The target was a flagellar protein from Bacillaceae.

Target sequence: MAELANCEQCGNVFVRTIRDICESCYKEEEKMFEKVYTFIRKKQNRSASLHEVHEATGVPEKVIIRFIKEGRLRTAQFPNLVYSCQSCGAPISSGNLCKNCVETIKNDLEIAEKEAERQEVRQATYFKNQMNDY

Starting minibinder sequence: GDEEMDAFFDRLSEYYKNGEYDEMFRYAMDFLNQATPEQLADFAFIAEVFEERLGPIYRAYFQ

Predicted starting complex, target first:
Amino acid sequence: MAELANCEQCGNVFVRTIRDICESCYKEEEKMFEKVYTFIRKKQNRSASLHEVHEATGVPEKVIIRFIKEGRLRTAQFPNLVYSCQSCGAPISSGNLCKNCVETIKNDLEIAEKEAERQEVRQATYFKNQMNDY
Amino acid sequence: GDEEMDAFFDRLSEYYKNGEYDEMFRYAMDFLNQATPEQLADFAFIAEVFEERLGPIYRAYFQ
Repeated sequence: MAELANCEQCGNVFVRTIRDICESCYKEEEKMFEKVYTFIRKKQNRSASLHEVHEATGVPEKVIIRFIKEGRLRTAQFPNLVYSCQSCGAPISSGNLCKNCVETIKNDLEIAEKEAERQEVRQATYFKNQMNDY
Repeated sequence: GDEEMDAFFDRLSEYYKNGEYDEMFRYAMDFLNQATPEQLADFAFIAEVFEERLGPIYRAYFQ
């Protein structure tokens, strides 16, 4: 559905159809993608790190990471093309958190659920014991 | 070698940027039909990385 919106990148008013950025910002990001593509497809550059791609192309690391998260640049074949887990800083190649941090969050939620259940049981046991003093 | 593969990918990029997808496909298939095993492996690697752009060509040639 077409409607007026503000570009999420530059803020200019544009007619939104399929993207949240205006045509000008979209074309600039496509130019950046082409630079990354041209650099990475060369055989000598296939072990490049994120920083090395940034240095060679001038494309900001956050833009390269966005290409990876969008699936436009698949990194299974690039062991050094990684970015930092948002929680612990460990190297990851997809998403926002490493496997260990995901497991830690899951375990913490399970522990919190069990502690809430124990407190309910303790409250029930405490009230029962108070009544039994009669 | 590497120069021939670089020229190949540069020409693909020109077709792609110009929206000349039928020409891109035909050019790629002609090149891959005459490519060495090393060049085919090179193309397969890059097509896996840039699946959106090169996947259709990869699938047409290898599948």

All structures and outcomes described here were computed, and none was measured experimentally.

In trial 1, F50->L/L54->A sent computed binding sharply down. The binder's loop residue F50 had rested against target F33, Y37, I40 and L73, while L54, in helix 4, only grazed Y37. Both replacements removed nonpolar bulk, which may have loosened the fit to this hydrophobic patch. The variant could not be placed reliably on the target, and the parent was kept.

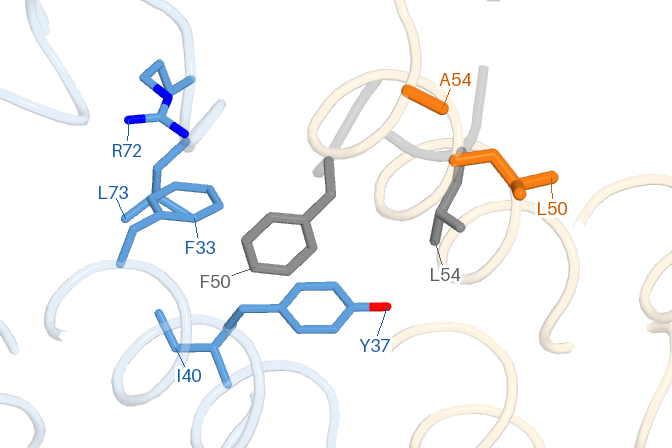
F50->L/L54->A laid onto the parent's pose near target F33, Y37, I40 and L73, with old side chains gray, new ones orange and target residues blue. Each close-up shows one of several predicted models, with close polar atoms joined by dashes; the text follows the consensus of the predictions, so the two can differ.

Trial 2, F9->Y/E48->K, was predicted to be strongly deleterious. In the parent, F9 of helix 1 lay against target R41, and E48 of helix 3 hydrogen-bonded to target Q77. Tyrosine added a hydroxyl to a packing ring, and lysine brought positive charge to an already basic surface. Either could have interfered, but no dependable pose emerged to distinguish them.

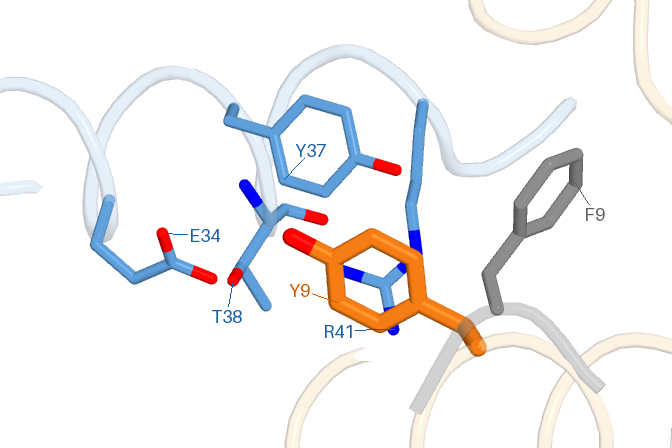
F9->Y superimposed on the parent's pose beside target Y37 and R41.

Computed binding also fell steeply with F45->E/L54->Y in trial 3. The ring of F45, in binder helix 3, had covered target R46, Q77 and F78. Glutamate might have paired with the arginine but offered little nonpolar surface to F78, while tyrosine added bulk at the edge of the interface. The binding mode became uncertain.

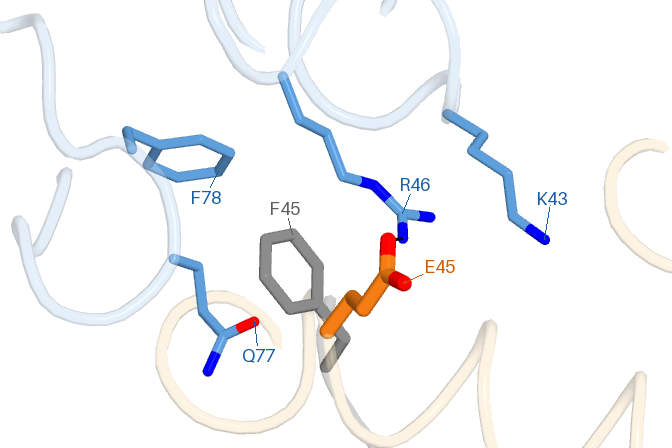
F45->E with target R46, Q77 and F78.

The replacements of trial 4, S13->L/V49->E, were predicted to be deleterious. Binder S13, in helix 1, had hydrogen-bonded to target E34, which a leucine side chain cannot do. V49, in helix 3, had formed a backbone-to-backbone hydrogen bond with target R74 and leaned on F78, a hydrophobic neighbor probably ill suited to glutamate. No reliable pose was found, and the starting design remained the parent.

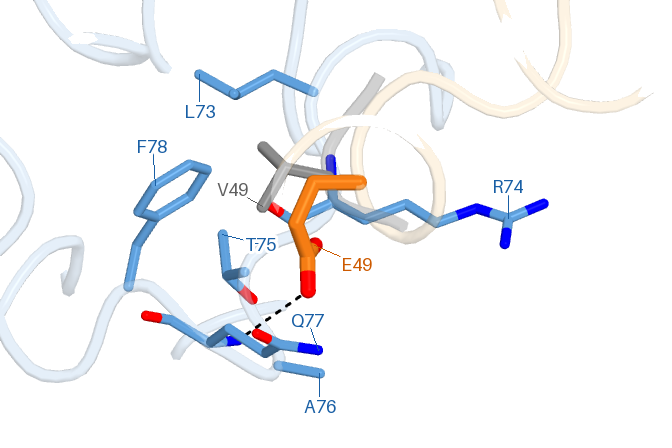
V49->E beside target L73, R74, Q77 and F78.

In trial 5, S13->D/F50->I drove computed binding sharply up. D13 gave up the serine's hydrogen bond and sat close to the like charge of target E34, but it formed a salt bridge with R41 and packed against Y37. I50 retained only Y37 from the patch that phenylalanine had covered. Elsewhere, binder D6 gained salt bridges to target R41 and K42, while binder E52 lost its bridge to R72 and binder R53 its packing on Y37. Richer charge pairing around R41 plausibly outweighed these losses, although neither replacement was tested alone. Both were carried forward in the new parent.

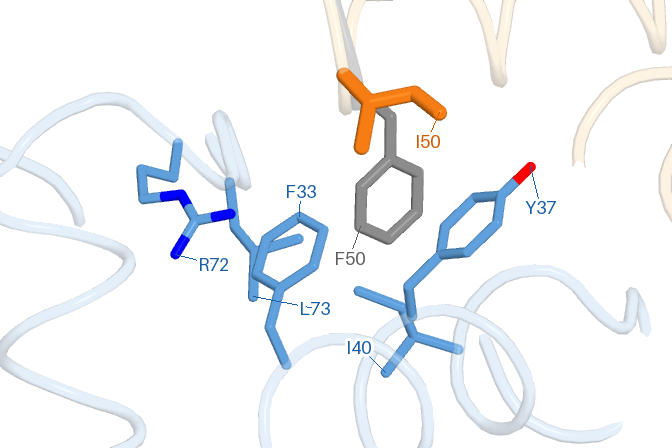
F50->I among target F33, Y37, I40 and L73.

Trial 6 combined D6->A/I50->L and was predicted to be highly deleterious. Alanine removed the helix 1 carboxylate that had just engaged target R41 and K42. Leucine matched isoleucine in size but shifted the branch point of a side chain resting on target Y37. Lost charge pairing was a reasonable suspect, though the complex was too uncertain to confirm it.

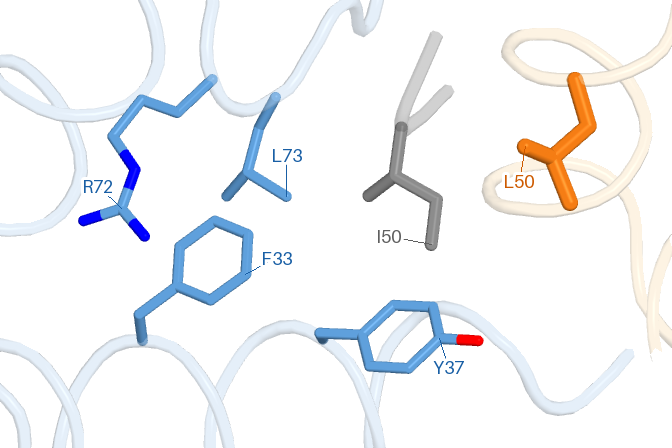
I50->L laid onto the parent's pose near target F33 and Y37.

With F45->D/I46->R in trial 7, computed binding went far down and no credible pose remained. These neighbors in binder helix 3 had supplied a continuous nonpolar surface, F45 against target R46, Q77 and F78, and I46 against target R41 and R46. Both positions now carried charge, and the new arginine would have faced the target's own arginines, probably adding repulsion to the loss of packing.

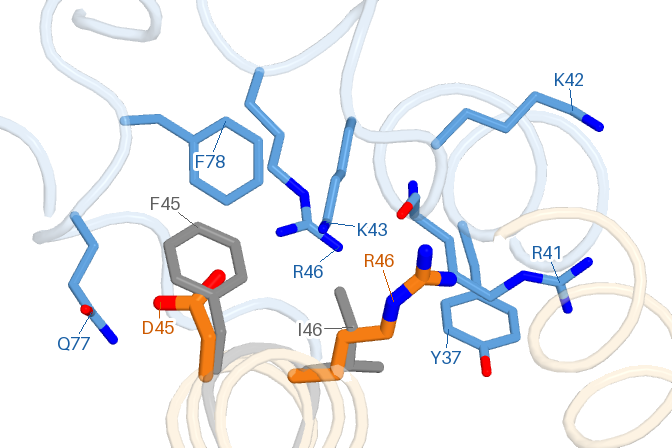
F45->D/I46->R superimposed on the parent's pose near target R41, R46, Q77 and F78.

A strongly deleterious effect was predicted for F9->I/I50->L in trial 8. Isoleucine lacked the flat aromatic face that F9 had presented to target R41, and leucine again altered the shape offered to target Y37. The variant had no well-defined placement. Every design containing L50 had fared poorly, but always alongside a second replacement, so leucine's own contribution was unresolved.

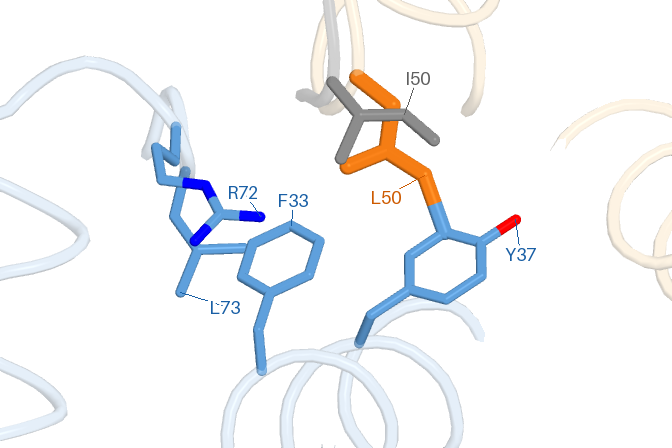
I50->L near target F33, Y37 and L73.

In trial 9, D13->Q/E48->N brought computed binding down markedly. Glutamine relieved the like-charge contact with target E34 but could not form the salt bridge to R41. Asparagine shortened the side chain that had reached target Q77. With the pose unsettled, one possible reading was that attraction to R41 mattered more than repulsion from E34.

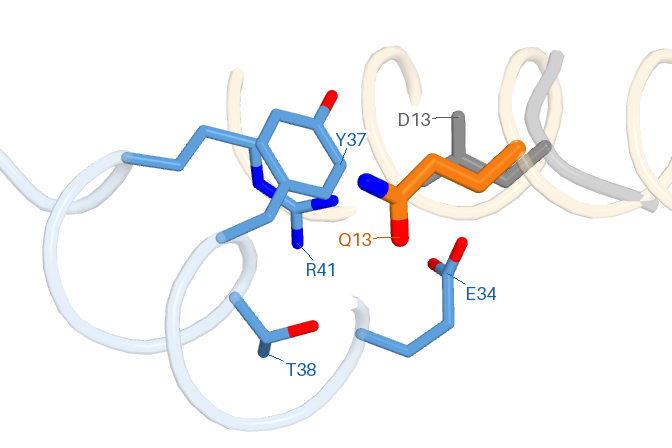
D13->Q laid onto the parent's pose beside target E34, Y37 and R41.

Trial 10, D10->E/R53->K, was predicted to be very deleterious. Binder D10, in helix 1, had formed a salt bridge with target R41, and binder R53, in helix 4, had done so with target E34. Both replacements conserved charge, yet the complex could no longer be modelled with confidence. This suggested that reach or hydrogen-bonding geometry mattered in at least one of these pairs.

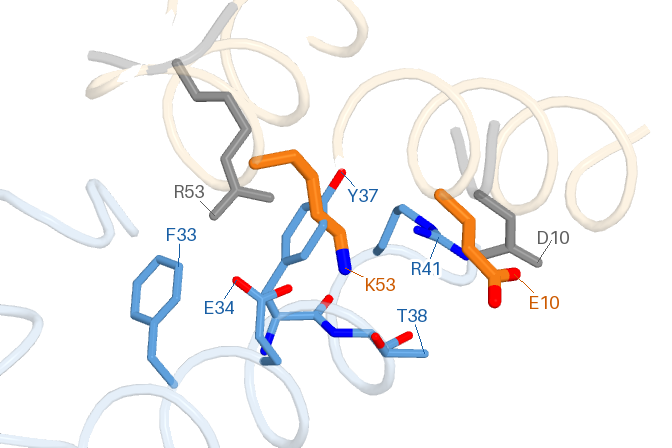
D10->E/R53->K superimposed on the parent's pose with target E34 and R41.

Computed binding dropped a long way in trial 11, with E48->V/I50->F. The restored F50 again contacted target F33, Y37, I40 and L73, but V48 lost the hydrogen bond to Q77 and merely brushed that residue and R74. Binder D42 gained a salt bridge with target K43, binder E52 recovered its bridge with R72, and D13 moved out of close contact with target E34. Binder D6, however, let go of R41. The lost polar contacts may have been responsible; in any case, broader hydrophobic coverage was not enough to offset the decline.

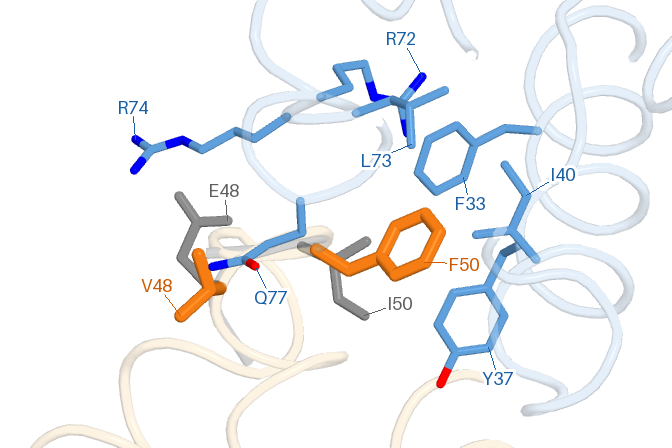
E48->V/I50->F with target F33, Y37, I40, L73, R74 and Q77.

For trial 12, K17->G/E51->K, the prediction was strongly deleterious. K17, in binder helix 1, had both packed against target E34 and formed a salt bridge with it. Glycine could do neither and tends to weaken helices. E51, at the start of helix 4, had lain against target R74, where lysine would place like charges together. These remained inferences, since no trustworthy pose was obtained.

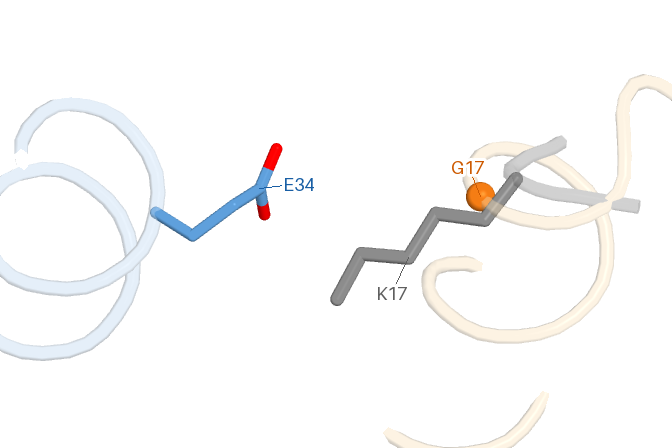
K17->G laid onto the parent's pose opposite target E34.

In trial 13, F9->R/D13->E sent computed binding steeply down and left the binding mode unclear. Arginine at binder position 9 put a positive charge where phenylalanine had packed on target R41. Glutamate kept the charge of D13, but its extra length may have disturbed the bridge to R41 or crowded target E34.

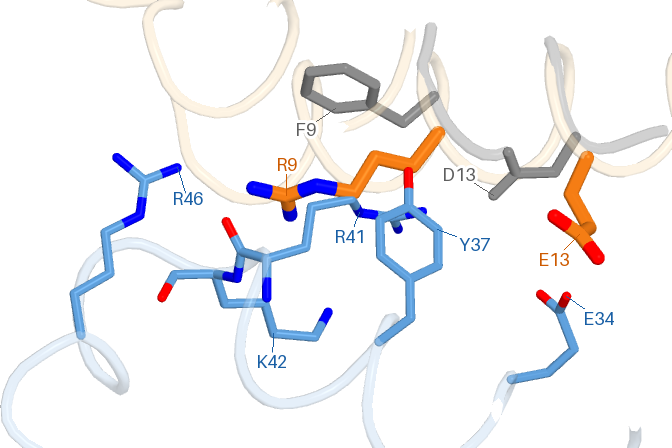
F9->R/D13->E superimposed on the parent's pose near target E34, Y37 and R41.

Trial 14, K17->L/Y21->H, was predicted to be beneficial. L17 still packed against target E34, so the lysine's salt bridge appeared dispensable when a helix-favoring side chain maintained the contact. Position 21, in binder helix 2, made no consistent contact with the target as either tyrosine or histidine. Binder I46 gained packing on target Y37 and I50 on F33, while D6 lost its bridge to K42. Closer seating on the target's aromatic residues may have accounted for the gain. This variant became the parent.

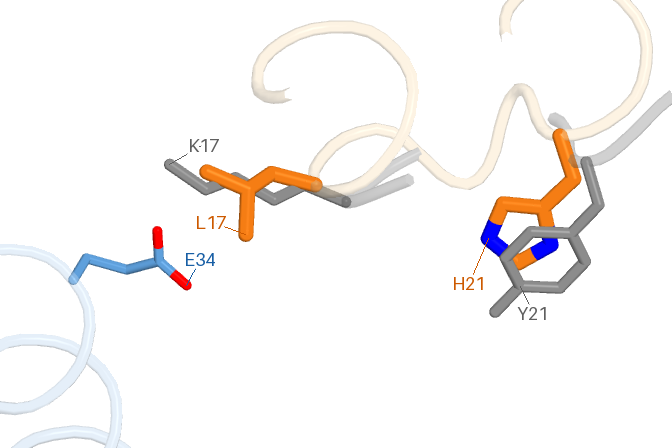
K17->L/Y21->H with target E34.

Computed binding went up with I50->N/E51->P in trial 15. N50 stayed against target Y37 but no longer touched F33, and P51 packed on target R74 as glutamate had. The contacts did not explain the improvement. Proline often suits the first turn of a helix, and asparagine often suits the position just before it, so the pair may have steadied the junction between the loop and helix 4. Both replacements were retained in the new parent.

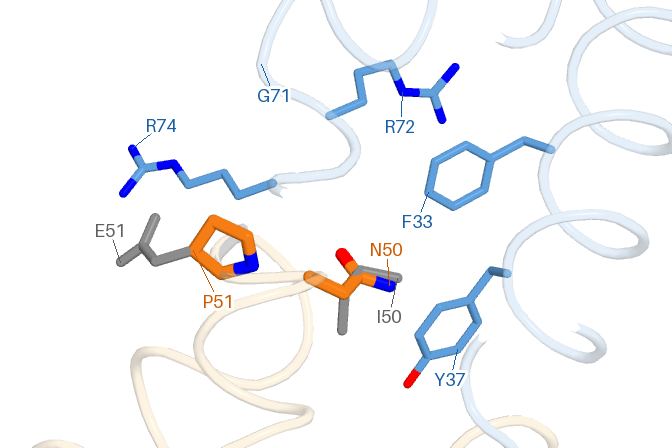
I50->N/E51->P near target F33, Y37 and R74.

The pair in trial 16, D10->P/I46->W, was predicted to be severely deleterious. Proline removed the D10 salt bridge to target R41 and was likely to distort binder helix 1 in mid-course. Tryptophan may have been too large for the space that I46 filled between target Y37, R41 and R46. The variant found no convincing placement.

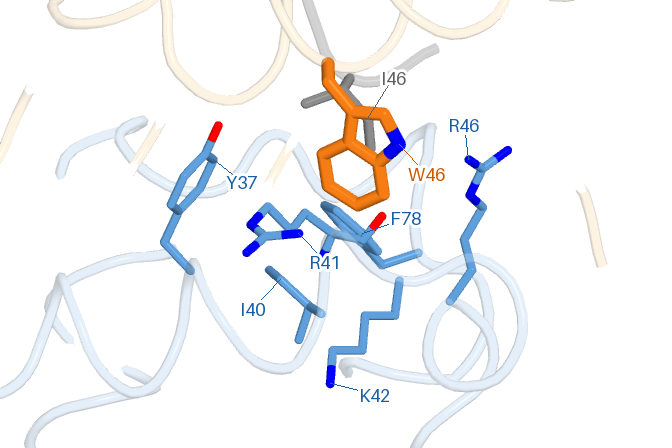
I46->W among target Y37, R41 and R46.

In trial 17, D6->L/D13->G took computed binding far down, again without a reliable pose. Both aspartates had formed salt bridges with target R41, and their removal left only D10 to pair with it from binder helix 1. Glycine may also have made that helix less stable.

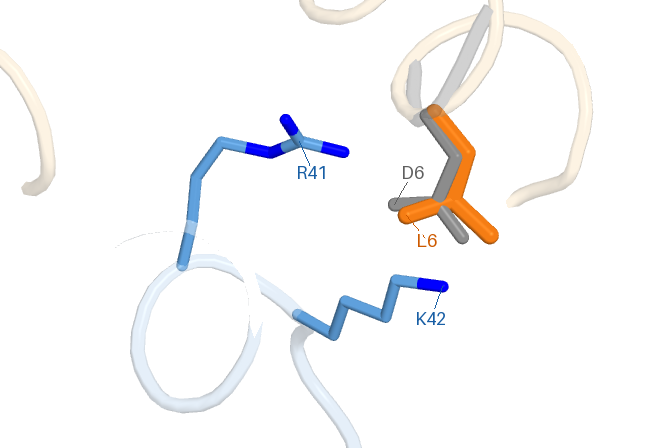
D6->L laid onto the parent's pose beside target R41 and K42.

Trial 18, D42->E/N50->V, was predicted to be neutral. In binder helix 3, D42 had formed a salt bridge with target K43; the longer E42 packed against K43 and bridged to target R46 instead. V50 rested on target Y37 as asparagine had. Binder D13 gained packing on Y37, while binder I46 lost contact with target R46. These exchanges seemed to balance, and the parent was unchanged.

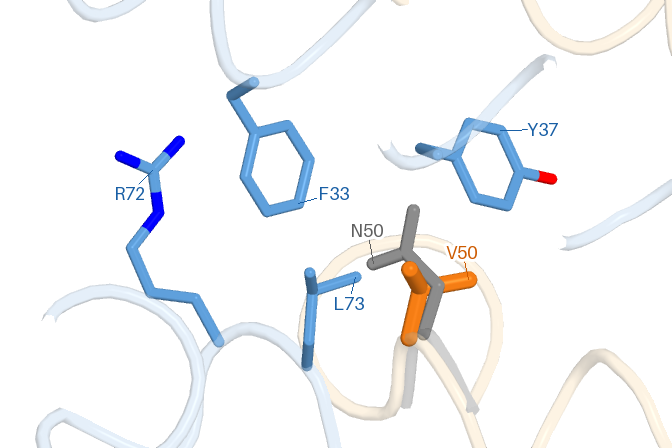
N50->V beside target F33 and Y37.

Computed binding went down heavily with F9->W/D13->I in trial 19. Tryptophan preserved an aromatic face for target R41 but was considerably larger, and isoleucine removed the D13 salt bridge to the same residue. The pose was too uncertain to separate crowding from lost charge pairing.

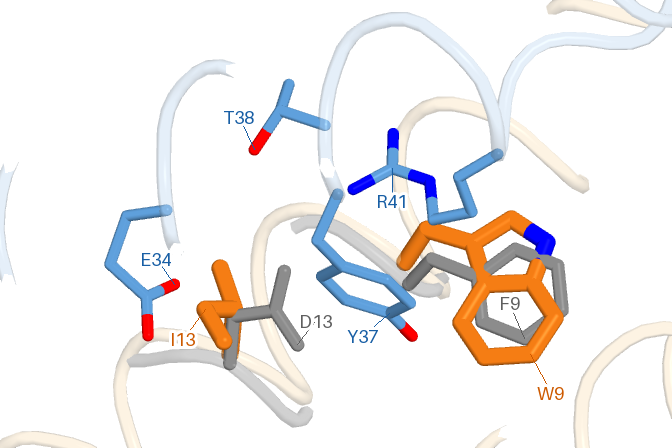
F9->W/D13->I superimposed on the parent's pose near target E34, Y37 and R41.

The best design overall came from trial 15 and carried S13->D/K17->L/Y21->H/F50->N/E51->P relative to the start. Its interface was modelled with confidence, and its computed binding was far above that of the starting design.

Final minibinder sequence: GDEEMDAFFDRLDEYYLNGEHDEMFRYAMDFLNQATPEQLADFAFIAEVNPERLGPIYRAYFQ

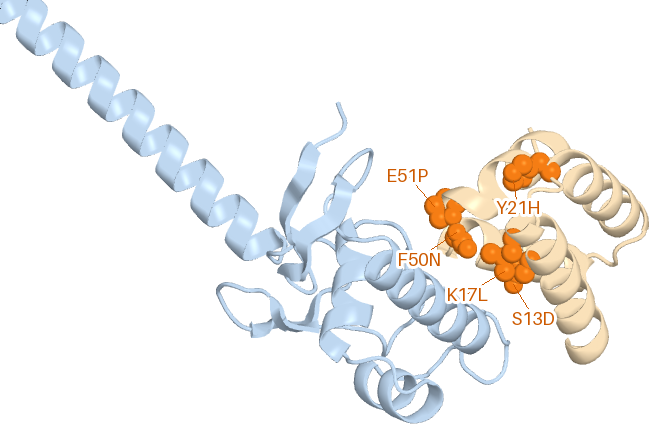
The final complex, with the target pale blue, the binder pale orange and side chains that differ from the start shown as orange spheres.

Taken together, the predictions favored an acidic binder face with closely fitted nonpolar side chains, although the paired replacements left each individual preference tentative. Target R41 was the focus, met by aspartates at binder positions 6, 10 and 13 and packed by F9 and I46. Binder E38 and D42 paired with target K43, and glutamate appeared acceptable at position 42. Target E34 was met by a salt bridge from binder R53 and packing from L17. The favored nonpolar contacts were binder F45 on target R46, Q77 and F78, I46 on Y37, R41 and R46, and V49 on F78, with the V49 backbone bonded to R74. At binder position 50, a compact asparagine or valine touching target Y37 sufficed, followed by proline against R74.

The predictions disfavored designs that removed or lengthened the aspartates around target R41, replaced binder F9 or E48, or put charge at binder positions 45, 46 or 49. Also to be avoided were new positive charges facing the target's arginines, tryptophan at 46, leucine at 50, and glycine or proline within helix 1.